A lone tryptophan, flanked in the modelled complex by a methionine and many charged and polar side chains, marked the binding site on the target, a bacterial antibiotic biosynthesis monooxygenase. A minibinder of 76 residues met this surface with helix 1, the following loop and helix 3. All structures and outcomes here were computed, and none was confirmed by experiment.

Target sequence: MNKNIDTTKTISLYGFLRPKKGYEEELRKSLLSLVQPTRSEEGSLIYNVHEEKDGSFFLYEVWRSQEDLDKHWQQPYLKNFMSKVEILLDEKVAYSGKLISGLSD

Starting binder: SPPNGVDSSDADAAYTRLMRAFMTSDGTREELEEILRHVAPFERVRDLLTPGEQERAAASRAIADAMKAYVERQLQ

In silico complex, binder last:
């Protein structure tokens, strides 16, 4: 479907989120609520939420470009989530990278 | 555009820089301090906006406040 993806411009993101004690289920619901709206954005190529045994989560995201990712961070539904990060999160770390191996055949 | 050359596009750019710093932070002291360095410029631009533009920006201010509180807690 997206045959014209320029992989020299895509951004891969890994995000690890540890909820504050007692906020595990609220964070789970909040993260899941982001999935459908985010996947509806043209620039979202992959948006996957994973749950870990200890109640933490990690996200794997691939975006078409930095410009599209900046647009994502301006979305009202994401801003609403971000306004709660100090309430919900004990810790958040992230890493980003560029795809250098090309897309799989 | 508003008098003095400051408008909502300046606020959006400052917000974007703050969000990039926060969303890509690896949690090291260096990266946490980088987030704080982007909070003050965002607060200054927001303060220069007209009242109507400030209302539009209120959600972004709540985010900057949350990020600042989070980072200060991590740096303790």
């Amino acid at each position: 479907m997206n045959k014209n993806i320029d992989t020299t411009k895509t951004i891969s993101l890994y995000g690890f989120l540890r909820p504050k004690k007692g906020y595990e289920e609220e964070l789970r619901k909040s993260l899941l609520s982001l999935v459908q709206p985010t996947r509806s954005e043209e620039g979202s190529l992959i948006y996957n939420v994973h749950e870990e045994k200890d109640g933490s989560f990690f996200l794997y995201e691939v975006w078409r470009s930095q410009e599209d990712l900046d647009k994502h961070w301006q979305q009202p539904y994401l801003k609403n989530f971000m306004s709660k990060v100090e309430i919900l999160l004990d810790e958040k770390v992230a890493y980003s990278g560029k795809l250098i191996s090309g897309l799989s055949d | 555009s508003p008098p003095n050359g400051v408008d909502s596009s300046d606020a959006d750019a400052a917000y974007t820089r703050l969000m990039r710093a926060f969303m890509t932070s690896d949690g090291t002291r260096e990266e946490l301090e980088e987030i704080l360095r982007h909070v003050a410029p965002f607060e200054r631009v927001r303060d220069l906006l007209t009242p109507g533009e400030q209302e539009r920006a209120a959600a972004s201010r709540a985010i900057a406040d949350a990020m600042k509180a989070y980072v200060e807690r991590q740096l303790q």

## Step 1: F22D

The change F22D, in binder helix 1, gave a large predicted loss. The phenylalanine had rested against target M82 and K92, with a hydrogen bond from its backbone to K92. The variant could not be placed reliably, probably because a short, charged aspartate suited this nonpolar contact poorly.

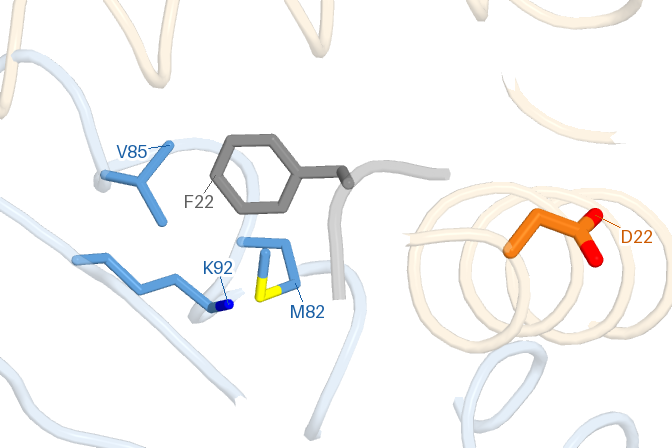
F22D laid onto the incumbent's pose, with the old side chain gray, the new one orange and target M82, V85 and K92 blue. In every panel, a dashed line is a polar contact in that particular model; some don't hold up in repeat predictions, and the text doesn't count them.

## Step 2: Y70R

In helix 3, Y70R was predicted to destabilize the complex severely. The tyrosine had lain against target E86 and E91 and hydrogen-bonded to the backbone of K92. Arginine offered a charge complementary to the glutamates, yet no dependable binding mode emerged, suggesting that the ring's fit mattered more.

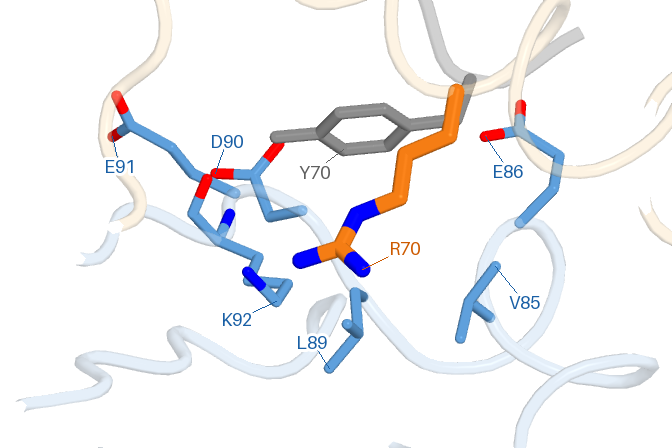
Y70R superimposed on the incumbent's pose, near target E86, E91 and K92.

## Step 3: D12R

Predicted affinity fell sharply with D12R, in helix 1. The aspartate had only grazed target Q74, which did little to explain why the variant's placement became uncertain. Repulsion from the target's K79 was one possibility.

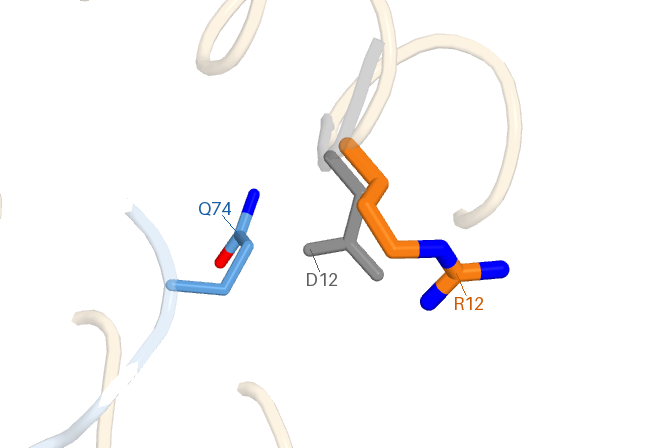
D12R laid onto the incumbent's pose beside target Q74.

## Step 4: F22I

The F22I variant scored far below the incumbent. Isoleucine kept the position hydrophobic, but the model of the complex was unreliable. A shorter, branched side chain presumably could not replace the ring against target M82 and K92.

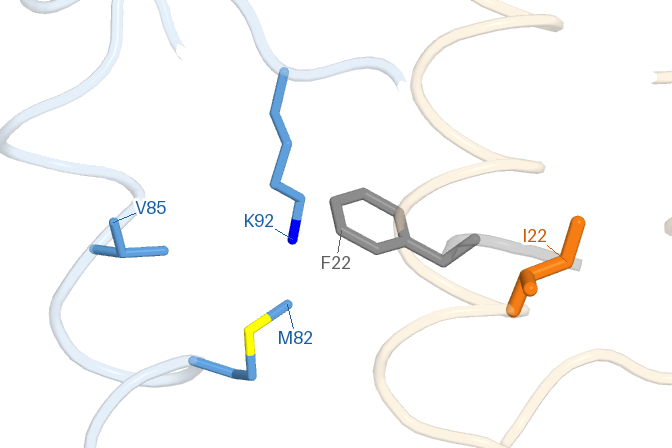
F22I with target M82, V85 and K92.

## Step 5: G27P

G27P, in the loop after helix 1, was expected to hurt greatly. Glycine had scarcely reached target V93, and the variant gave no trustworthy arrangement to inspect. Proline restricts the backbone and may have distorted the loop, where binder S25 made a main-chain hydrogen bond with target A94.

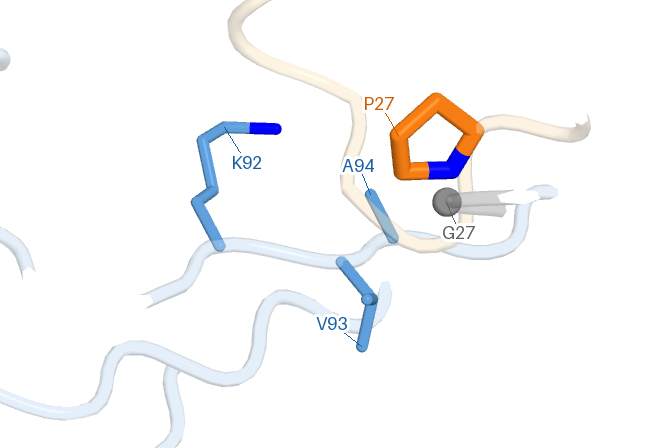
G27P overlaid on the incumbent's pose, alongside target K92, V93 and A94.

## Step 6: Q74R

Predicted affinity rose with Q74R, near the end of helix 3. Glutamine had hydrogen-bonded to the backbone of target D90. Arginine formed salt bridges with D90 and E91 and leaned on E91, while binder R73 gained packing against D90. Pairing with these acids apparently outweighed the nearby positive charge of target R18. This variant became the incumbent.

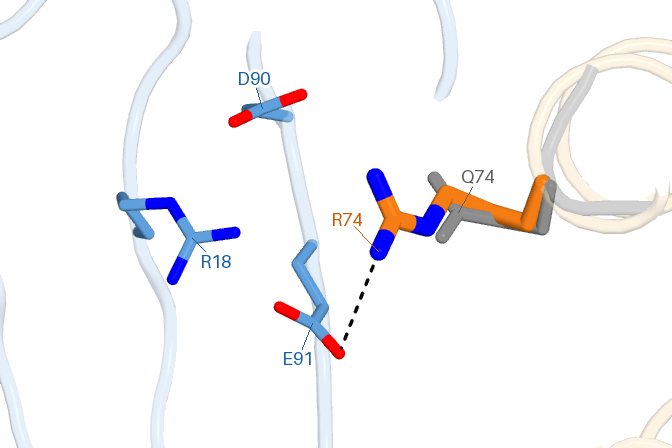
Q74R among target R18, D90 and E91.

## Step 7: A69R

Adding A69R to the same helix brought a predicted loss. Alanine had touched target E86, and arginine added a salt bridge to it. However, binder R73 lost its own bridge to E86 and its packing on E86 and D90. The arginines seemed to compete for the same glutamate, and alanine stayed.

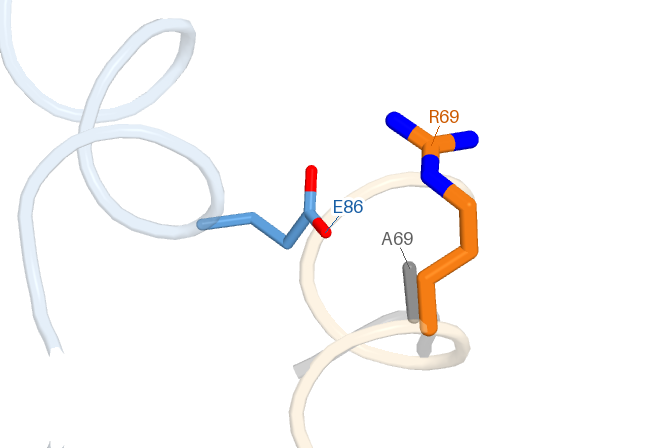
A69R next to target E86.

## Step 8: T16K

T16K, in helix 1, was predicted to destabilize the complex strongly. Threonine had sat against target D70 and hydrogen-bonded to target Q74. Although lysine could in principle pair with D70, the variant found no convincing position, perhaps because the long side chain fitted poorly.

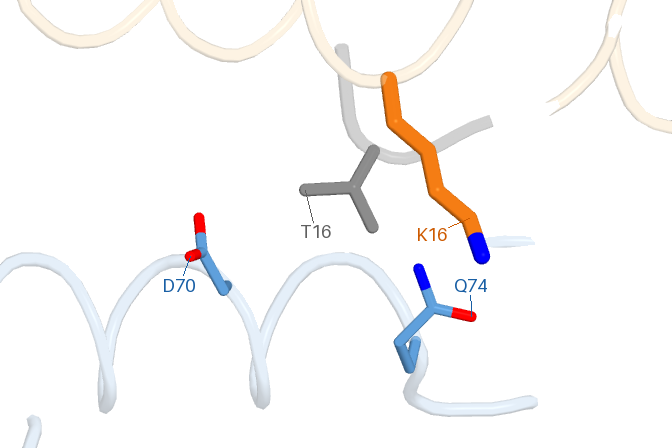
T16K with target D70 and Q74.

## Step 9: M67I

The helix 3 change M67I scored above the incumbent and was carried forward. Both side chains made only glancing contact with target M82 and V85, so the contacts did not explain the gain. The less flexible isoleucine may have steadied local packing.

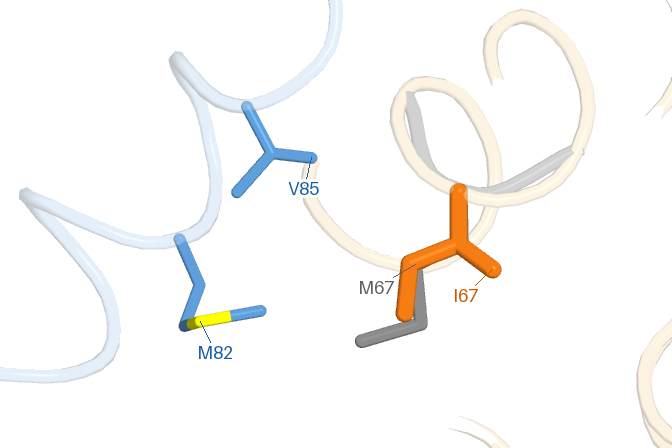
M67I opposite target M82 and V85.

## Step 10: I63A

I63A, also in helix 3, was expected to help. Isoleucine had contacted target K79, M82 and S83, and alanine gave up only S83. Elsewhere, binder D12 gained a salt bridge to target K79 and packing against target Q74. Binder Y15 lost contact with that glutamine and its hydrogen bond to the target's W73 backbone, while binder M23 left M82. The smaller residue may have let the helices settle differently. The incumbent now carried I63A, M67I and Q74R.

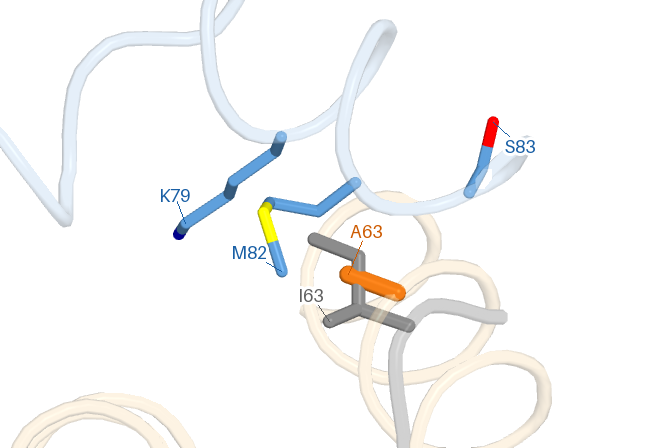
I63A facing target K79, M82 and S83.

## Step 11: Y70R

Repeated on the new incumbent, Y70R again produced a large predicted loss. Tyrosine had kept its contacts with target E86, E91 and the K92 backbone, and without it the binder could not be positioned with confidence. The intervening changes had evidently not made it dispensable.

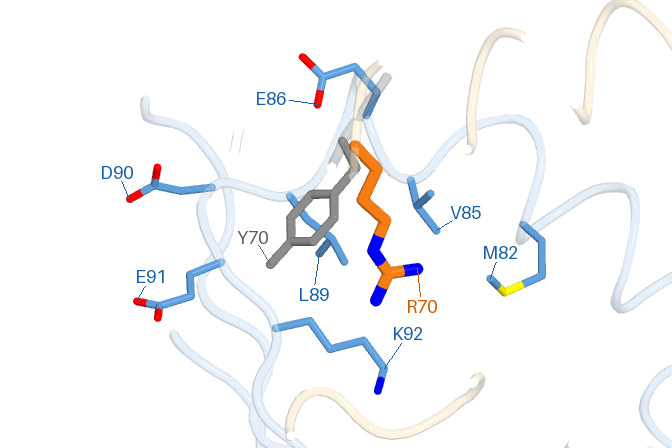
Y70R laid onto the incumbent's pose, with target M82, E86, E91 and K92.

## Step 12: A69H

A69H left predicted affinity essentially unchanged and was not kept. Like alanine, histidine lay against target E86. Binder R73 lost its packing there but retained the salt bridge, which may explain why histidine was tolerated where arginine was not.

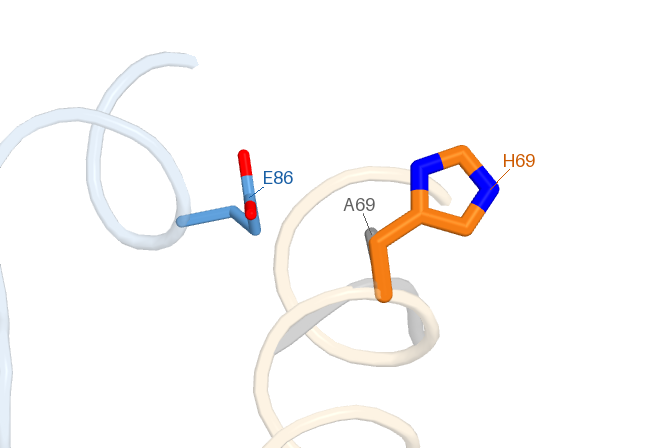
A69H beside target E86.

## Step 13: R74M

R74M scored about level with the incumbent, so arginine remained. Methionine preserved packing on target E91 but surrendered the salt bridges to D90 and E91 and the hydrogen bond to the D90 backbone. Removing a positive charge near target R18 may have offset those losses.

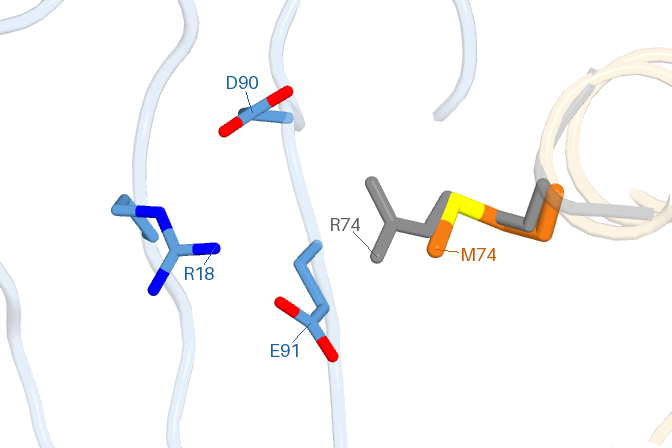
R74M with target R18, D90 and E91.

## Step 14: R74Q

The reversion R74Q was predicted to be roughly neutral and was not adopted. Glutamine kept only the hydrogen bond to the target's D90 backbone, and binder R73 lost packing on target E86. The advantage of arginine in step 6 thus seemed to depend on context, fading once M67I and I63A were present.

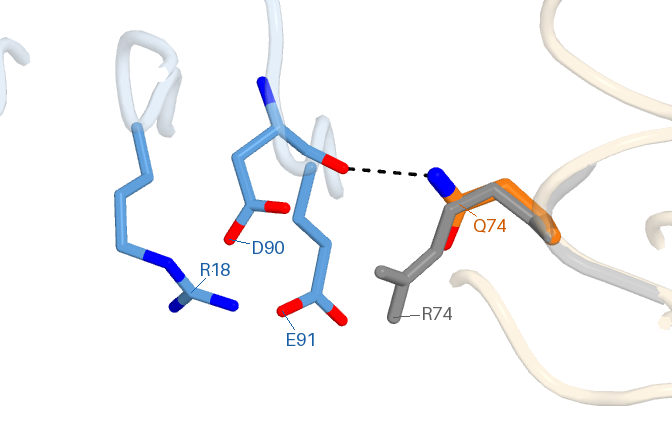
R74Q near target R18, D90 and E91.

## Step 15: R73M

With R73M, in helix 3, predicted affinity held about steady, and the incumbent stood. Arginine had formed salt bridges with target E86 and D90 and hydrogen bonds to the L89 and D90 backbones, but lay near the like charge of K20. Methionine instead rested against K20. Binder R74 lost its bridge to D90, and binder Y70 gained contact with L89. New packing and reduced repulsion plausibly balanced the lost polar bonds.

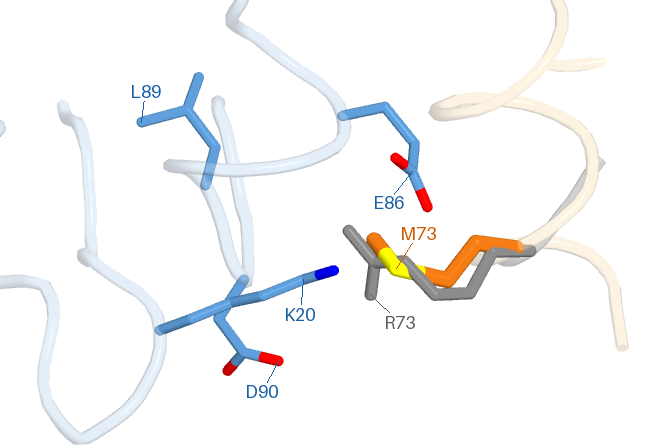
R73M among target K20, E86, L89 and D90.

## Step 16: F22M

F22M was expected to hurt badly. Methionine kept the packing and backbone hydrogen bond with target K92 but lost M82. Binder D26 also parted from target Y95, binder Y70 from target E91, and binder R73 from the target's D90 backbone. Together with F22D and F22I, this suggested that the aromatic ring helped seat the wider interface.

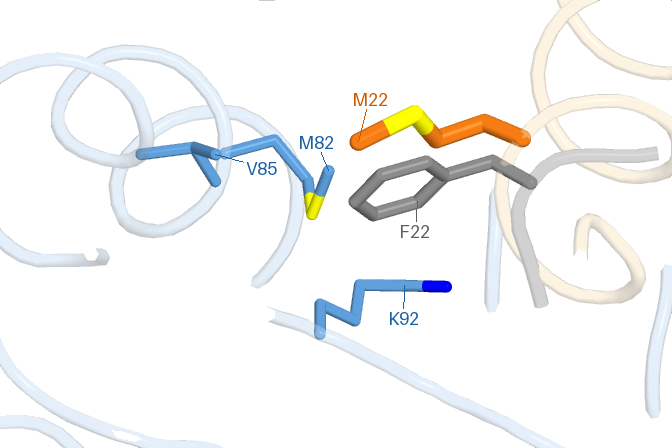
F22M with target M82, V85 and K92.

## Step 17: T16Y

The T16Y variant scored below the incumbent. Tyrosine lay against target D70 and Q74 and hydrogen-bonded to D70 rather than Q74. Binder M23 and Y70 gained contacts, but binder R20 lost its salt bridge to D70, and binder D12 its packing on target Q74. As with lysine, a larger side chain appeared to disturb this polar patch.

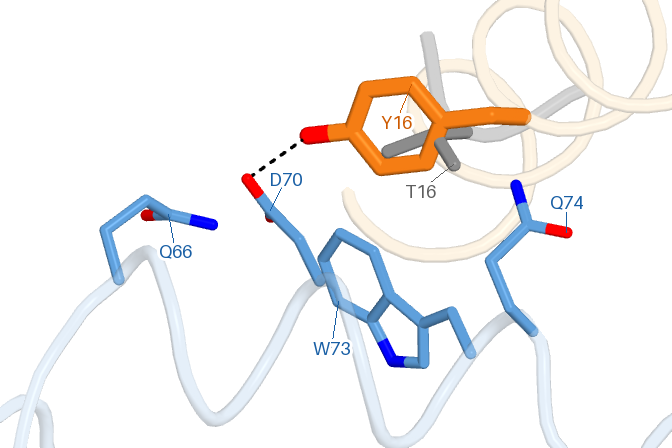
T16Y beside target Q66, D70, W73 and Q74.

## What the target favored

The best design combined I63A, M67I and Q74R, scored far above the start and had a confidently modelled interface.

Final binder: SPPNGVDSSDADAAYTRLMRAFMTSDGTREELEEILRHVAPFERVRDLLTPGEQERAAASRAAADAIKAYVERRLQ

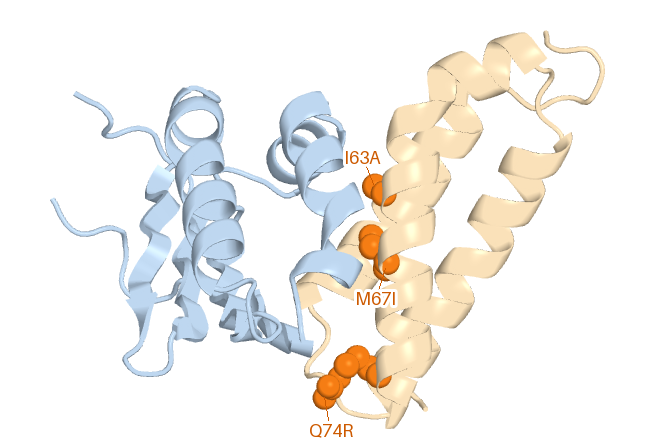
The final complex, with the target pale blue, the binder pale orange and the side chains from I63A, M67I and Q74R as orange spheres.

The predictions favored aromatic anchors on the binder: F22 against target M82 and K92, and Y70 against target E86, E91 and the K92 backbone. Binder M19, R20 and M23 covered the target's W73, though they were never varied. Around this core, the preferred binder residues were an acidic D12 near target K79, a compact, polar T16 and a flexible G27.

Along binder helix 3, the predictions preferred a small alanine at 63 and isoleucine at 67, and accepted alanine or histidine at 69. Positions 73 and 74 were more permissive: arginine paired with the target's acids, but either could be replaced singly by methionine with little predicted effect. The changes to avoid were removal of either aromatic anchor, charge reversal at 12, a long or bulky residue at 16, proline at 27, and an arginine at 69 that could compete with R73 for target E86.